# Minibinder replacements against a macro domain-containing protein

The target is a macro domain-containing protein from Eubacteriales.

Target sequence: MNIREEQKDLFVVPQGYYLAHCISGDYALGAGIAKQFVDVYNMRYKLHSQYPIPDGEKYAHVGKAILVDNVFNLVTKPRCFQKPTYETLYDALVDMRDYCEEYDIVKIAMPRIGCGLDRLEWDKVYDMLETVFYTTDIEILICTL

Starting minibinder: MLTRRQKRLRRARRMAAMIEENLDNPVRLDLLLADFFRNLASIGMEGAEEVAERANREEALREGIRWVREEERRA

All structures and binding effects described here are inferred by computation rather than observed in experiments.

## Round 1: K7→L

Following K7→L in its first helix, the binder is predicted to bind less tightly. The lysine forms a salt bridge with target D104 and a hydrogen bond to the backbone of target E101, and leucine can do neither. The new complex has no reliable pose, so the loss of those polar links is only a likely explanation. The starting design remains the running best.

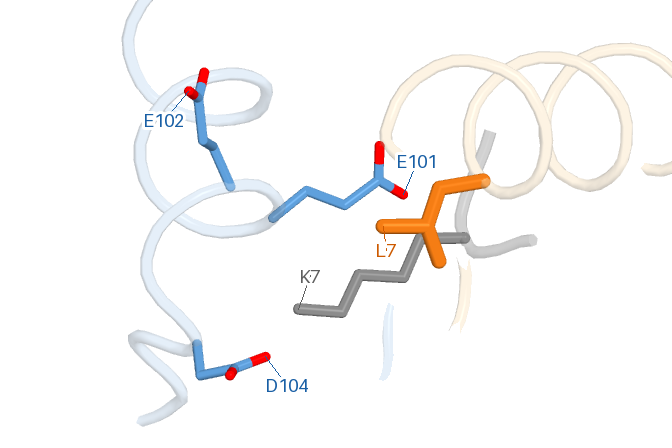
K7→L beside target E101, E102 and D104, with the old side chain gray, the new one orange and target residues blue. Throughout, dashed lines are the polar contacts of just the one model drawn; the text counts only contacts that most of the models share.

## Round 2: R11→I

R11→I, one turn along the same helix, leaves a weaker binder in the prediction. The arginine pairs with target D98 and E101 and lies against target R97 despite their like charges. Isoleucine is short, branched and neutral, and probably cannot span this charged patch, though the modelled pose is too uncertain to inspect. R11 stays.

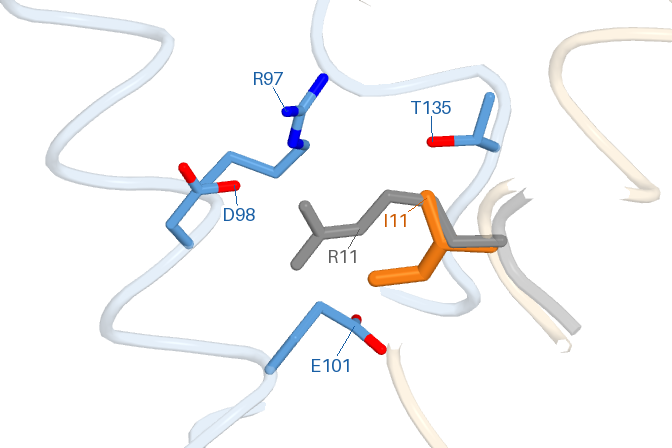
R11→I near target R97, D98, E101 and T135.

## Round 3: M18→F

With M18→F in the first helix, the binder is expected to bind far more avidly. Methionine rests on target Y134, whereas phenylalanine covers both Y134 and T131. A broad, rigid ring plausibly fits this surface better than a flexible chain.

Other binder residues gain too: K7 hydrogen-bonds to the backbone of target E102, M15 settles on target T135, and R28 pairs with target E130, although R11 comes off target R97. F18 enters the running best.

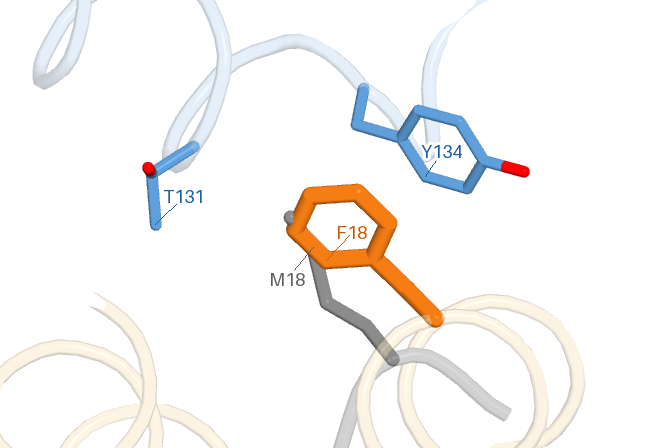
M18→F beside target T131 and Y134.

## Round 4: E21→M

Following E21→M, further along the first helix, predicted binding is about as tight as in the running best. The glutamate's hydrogen bond to target Y134 disappears, and methionine only grazes the ring. Binder R11 regains its packing on target R97, while binder D35 loses contact with target V94. The hydrogen bond seems dispensable, but the replacement is not kept.

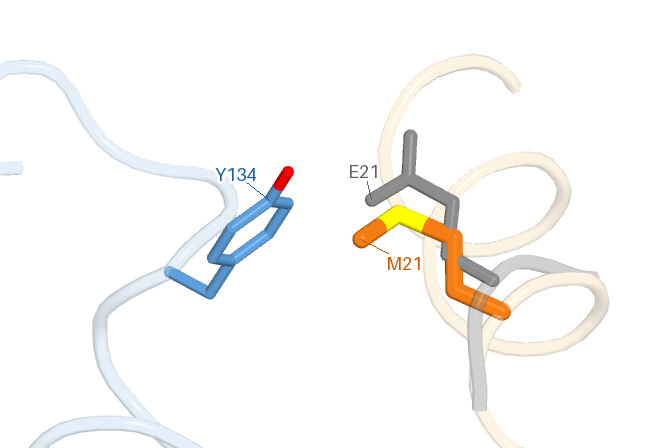
E21→M beside target Y134.

## Round 5: L31→A

L31→A, in the second helix, leaves a binder computed to be about equally good. Leucine touches target Y90 and T131. Alanine gives up T131 but keeps both the packing and a backbone hydrogen bond with Y90, while binder R4 and R8 gain contacts with target E102. The extra bulk of leucine appears to matter little. With no clear gain, L31 remains.

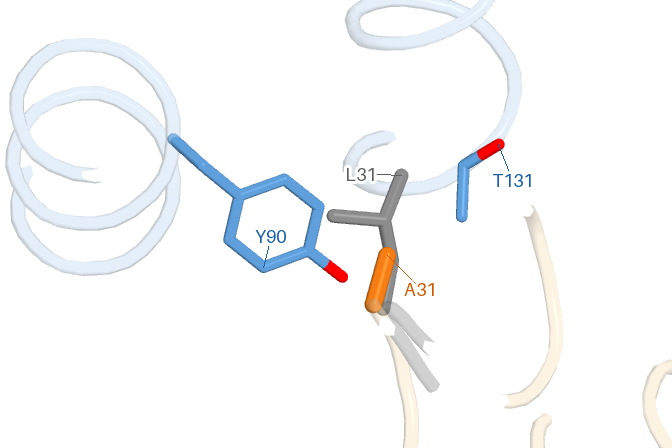
L31→A beside target Y90 and T131.

## Round 6: R4→E

With R4→E, near the start of the first helix, the model has the binder binding far less avidly. Arginine makes a salt bridge with target E102, which the new glutamate scarcely contacts. The charge reversal presumably costs twice, removing an attraction and bringing an acid toward an already acidic surface. R4 is retained.

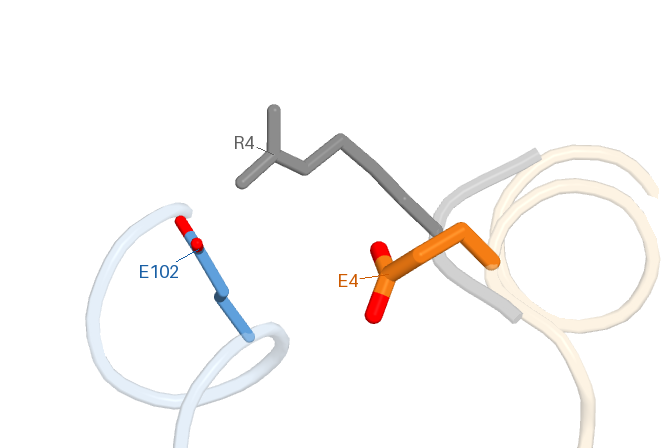
R4→E beside target E102.

## Round 7: M15→Q

Following M15→Q in the first helix, the binder is predicted to bind more tightly. Both side chains lie against target T135. Elsewhere, binder R11 returns to target R97, while binder F18 and D35 lose their packing on target T131 and V94, respectively.

These shifts do not clearly explain the gain. Glutamine may simply suit a polar neighbourhood better while offering a similar length. Q15 joins F18 in the running best.

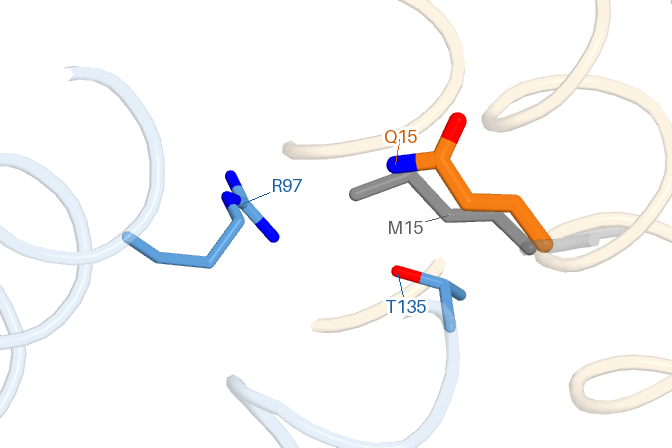
M15→Q near target R97 and T135.

## Round 8: L32→H

L32→H, in the second helix, leaves the binder weaker by prediction. Leucine sits on target T131, and histidine reaches Y134 as well. Binder R11 and L31 also pick up packing, but binder R28 loses its salt bridges to target D127 and E130, and binder Q15 leaves target T135. The ring may disturb its neighbours enough to outweigh the added contact. L32 stays.

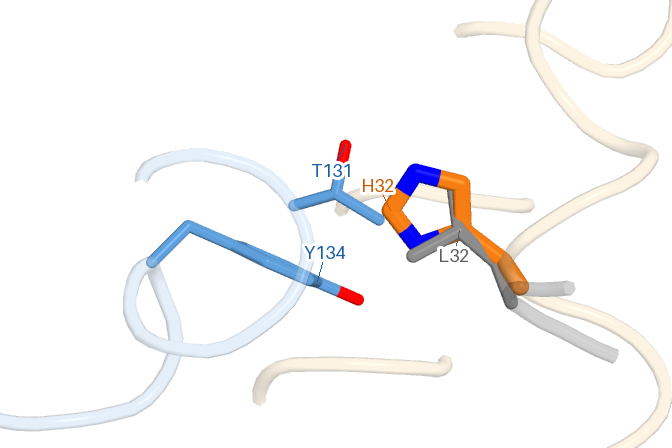
L32→H beside target T131 and Y134.

## Round 9: E21→M

With E21→M, now in a binder carrying Q15, the prediction is for more avid binding. The hydrogen bond to target Y134 is again given up, but this time methionine packs properly against the tyrosine, a favorable partner for its sulfur-containing chain.

The only sequence difference from round 4 is Q15, which may let the helix sit so that M21 reaches the ring. A replacement's value can evidently depend on its background. M21 is carried forward with Q15 and F18.

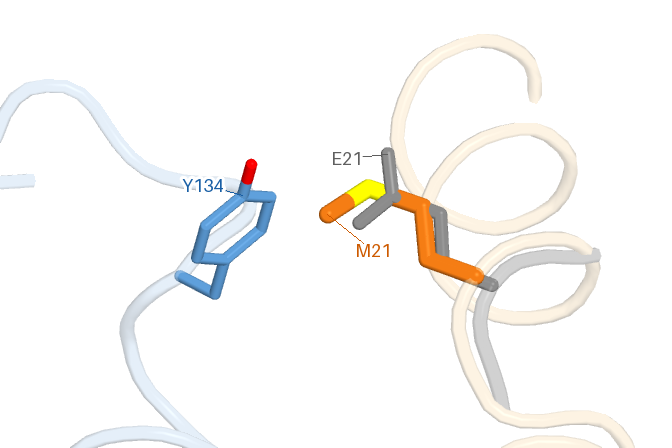
E21→M beside target Y134, in the binder carrying Q15.

## Round 10: R14→D

Following R14→D in the first helix, the binder is expected to bind much less tightly. Arginine lies on target T135, hydrogen-bonds to its backbone and pairs with target D137. Aspartate keeps only the packing and probably repels D137. Two turns away, binder K7 also loses its hold on target E101 and E102, suggesting that R14 helps seat the helix. The replacement is dropped.

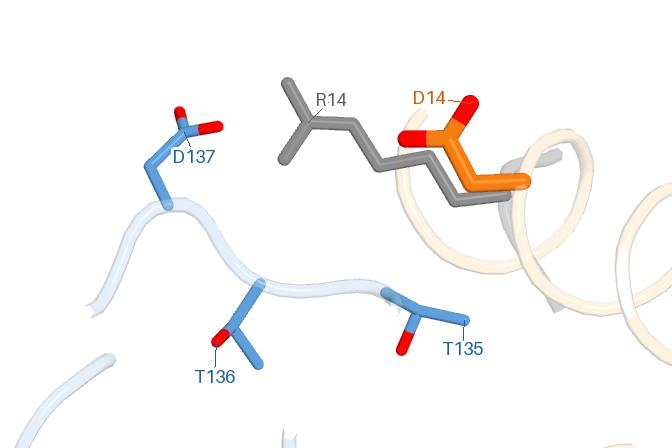
R14→D beside target T135, T136 and D137.

## Round 11: K7→F

K7→F leaves the binder far weaker in the model. By now the lysine hydrogen-bonds to the backbones of target E101 and E102, packs on E101 and pairs with D104. Phenylalanine preserves only the packing.

Binder R4 trades its salt bridge with target E102 for one with D104 and takes over the E102 backbone bond, while binder R14 loses its bond to target T135. Neither that rearrangement nor the ring seems to replace lysine's charged tip, so K7 stays.

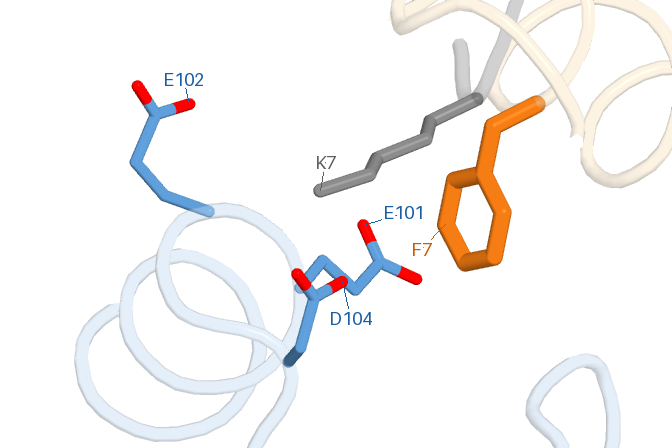
K7→F beside target E101, E102 and D104.

## Round 12: R14→N

With R14→N, the binder is computed to bind far less avidly. Asparagine keeps both the packing and the backbone hydrogen bond at target T135, but has no salt bridge to D137, and binder K7 slips off target E101. Since this side chain is neutral, repulsion alone is unlikely to explain round 10. The missing ion pair is the more likely common cause, and R14 remains.

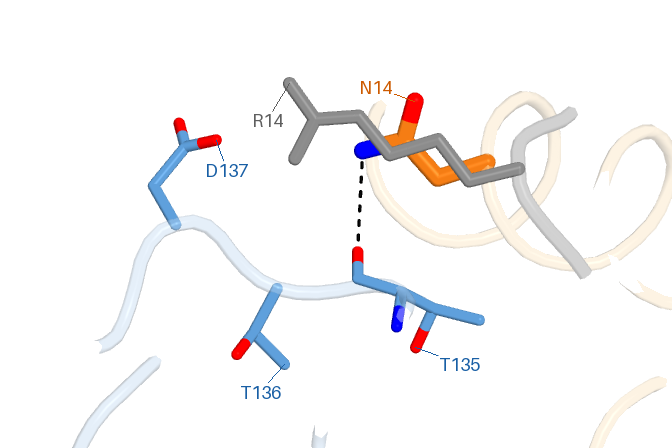
R14→N beside target T135, T136 and D137.

## Round 13: R14→Q

Following R14→Q, predicted binding is much less tight. Glutamine still touches target T135 but forms neither the backbone hydrogen bond nor the D137 salt bridge, and binder K7 loses its bond to target E102. A longer amide is no remedy, which points again to arginine's positive charge, perhaps together with its reach. The running best is unchanged.

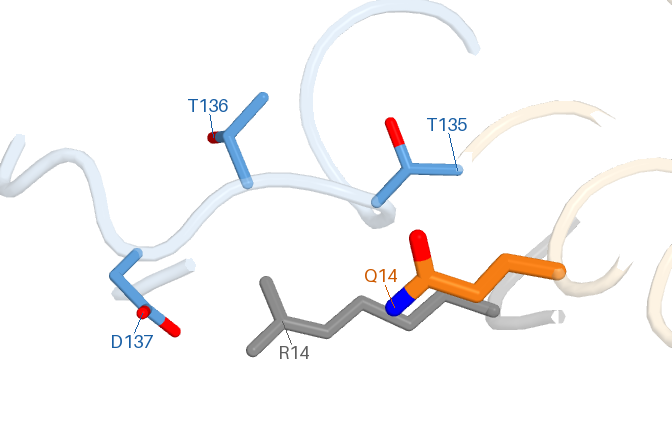
R14→Q beside target T135, T136 and D137.

## Round 14: M1→H

M1→H, in the loop at the binder's N-terminus, leaves a weaker predicted binder. Methionine only brushes target D104, and histidine makes no lasting contact. Binder K7 and R11 stop packing on target E101, while binder R4 gains packing on target E102. A small shift of the helix is possible, but the contacts at position 1 hardly account for the result. M1 is kept.

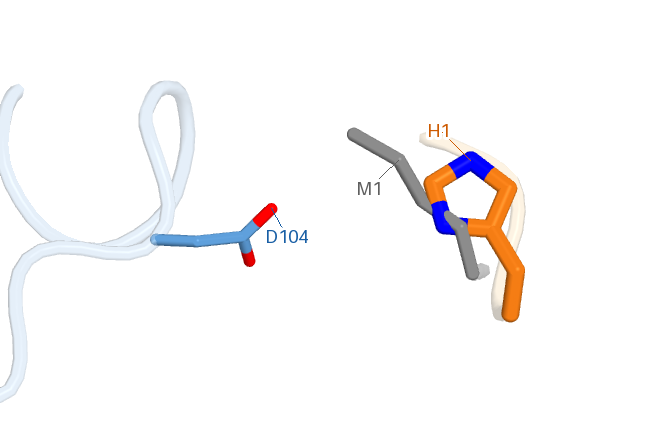
M1→H near target D104.

## Round 15: R11→K

With R11→K, the binder is expected to bind less avidly. Lysine preserves the salt bridge and packing with target E101 and even adds a bridge to D98. However, it remains near the positive target R97 without packing against it, and binder K7 loses its contacts with target E101 and E102.

Charge alone therefore seems insufficient. Taken with the isoleucine result, this suggests a need for arginine's length and flat guanidinium group, which can lie against another arginine. R11 stays.

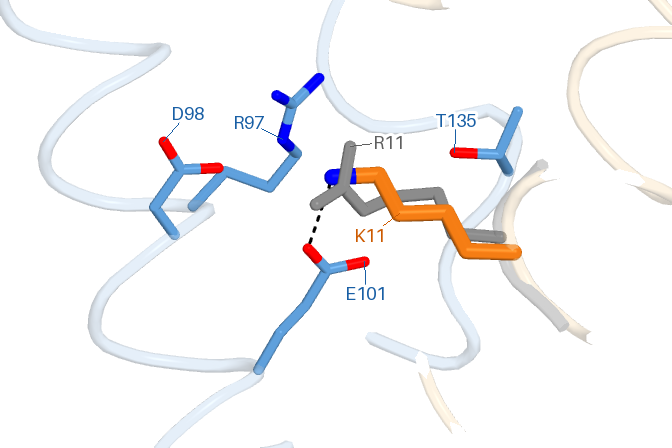
R11→K near target R97, D98, E101 and T135.

## Round 16: R28→L

Following R28→L in the second helix, the binder is predicted to bind far less tightly. Arginine bridges target D127 and E130, and both hydrogen-bonds to and packs on T131. Leucine makes only glancing contact with T131.

Binder M21 also leaves target Y134, and binder K7 and R11 lose packing on target E101, despite gains for binder R4 and R8 at target E102. R28 looks like an anchor for this end of the interface and is retained.

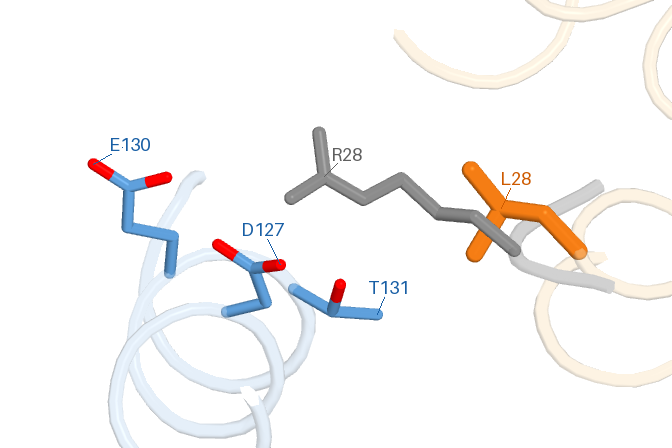
R28→L beside target D127, E130 and T131.

## Round 17: E53→K

E53→K, in the third helix, leaves predicted binding essentially unchanged. Neither side chain makes a persistent contact with the target. Adding positive charge away from the interface appears to bring little, even against an acidic site. The running best keeps E53.

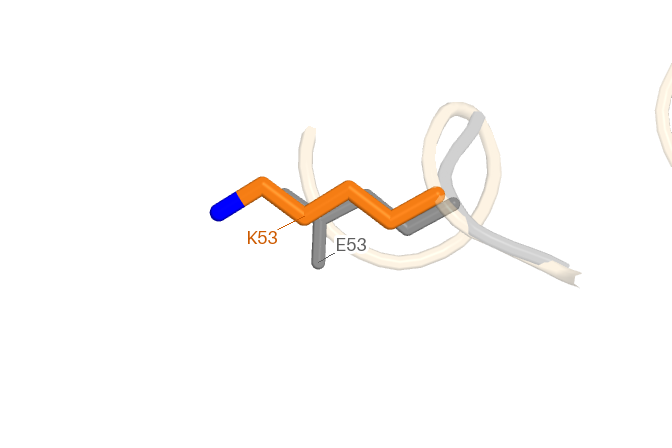
E53→K, with no target residue close enough to be drawn.

## Round 18: K7→H

With K7→H, the modelled binder binds much less avidly. Histidine keeps none of the lysine's contacts with target E101, E102 and D104. Binder R4, R8 and R10 form new salt bridges with target D104, E102 and D137, respectively, but binder R14 loses its bond to target T135 and binder M21 leaves target Y134.

Histidine is shorter than lysine and mostly neutral, so, like leucine and phenylalanine, it probably cannot deliver a positive charge to this spot. K7 remains.

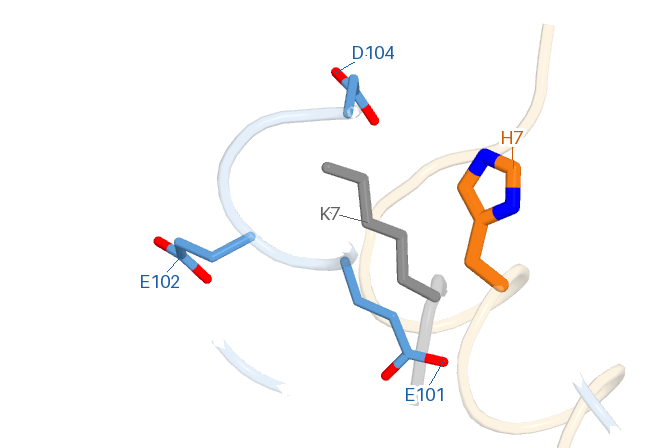
K7→H near target E101, E102 and D104.

## Round 19: D35→E

Following D35→E in the second helix, computed binding is far less tight. Glutamate preserves the salt bridge with target R97 and adds a hydrogen bond to target Y90, so the local contacts do not explain the loss. Elsewhere, binder R11 loses packing on target E101, binder M21 leaves target Y134, and binder R38 moves away from target R97. The extra methylene may push the binder out of its preferred seating. D35 stays.

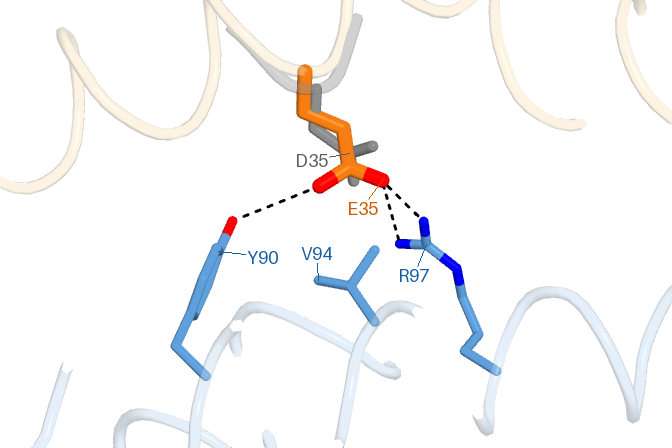
D35→E near target Y90, V94 and R97.

## The resulting design

The best design overall is the one from round 9, combining M15→Q, M18→F and E21→M. It is predicted to bind far better than the starting design, with a confidently modelled interface.

Final sequence: MLTRRQKRLRRARRQAAFIEMNLDNPVRLDLLLADFFRNLASIGMEGAEEVAERANREEALREGIRWVREEERRA

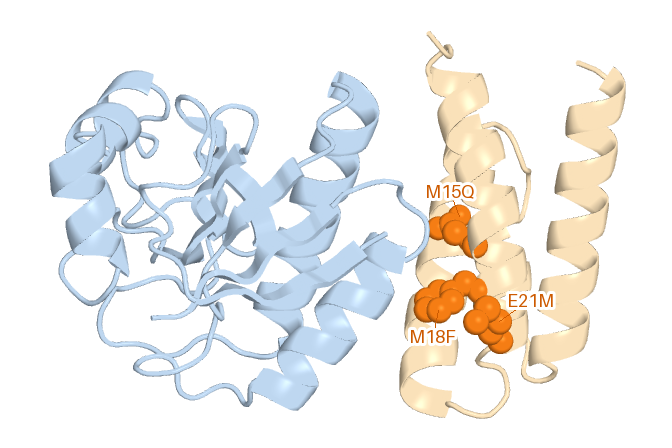
The whole final complex, with the target pale blue, the binder pale orange and the side chains that differ from the start shown as orange spheres.

## What this target wants from a binder

The predictions favor long, positive side chains facing the target's acids. On the binder's first helix, these are R4 against target E102, K7 against D104 and the backbones of E101 and E102, R11 against E101 and R97, and R14 against D137 and the T135 backbone. On the second helix, binder R28 spans target D127, E130 and T131, while binder D35 supplies a short acid for target R97.

The predicted gains come around target Y134 and T135. Here the models favor an aromatic ring at binder position 18, glutamine at 15 and, with that glutamine present, methionine at 21. Binder L32 suits target T131 better than histidine does, whereas position 31, against target Y90, tolerates alanine.

The predictions argue against neutralizing or reversing the basic anchors, and even against the conservative-looking R11→K and D35→E. They also disfavor histidine at binder position 1 and show no benefit from a positive charge at remote position 53. Above all, they favor added packing that leaves the existing polar network in place, since a new local contact often fails to compensate for those lost elsewhere.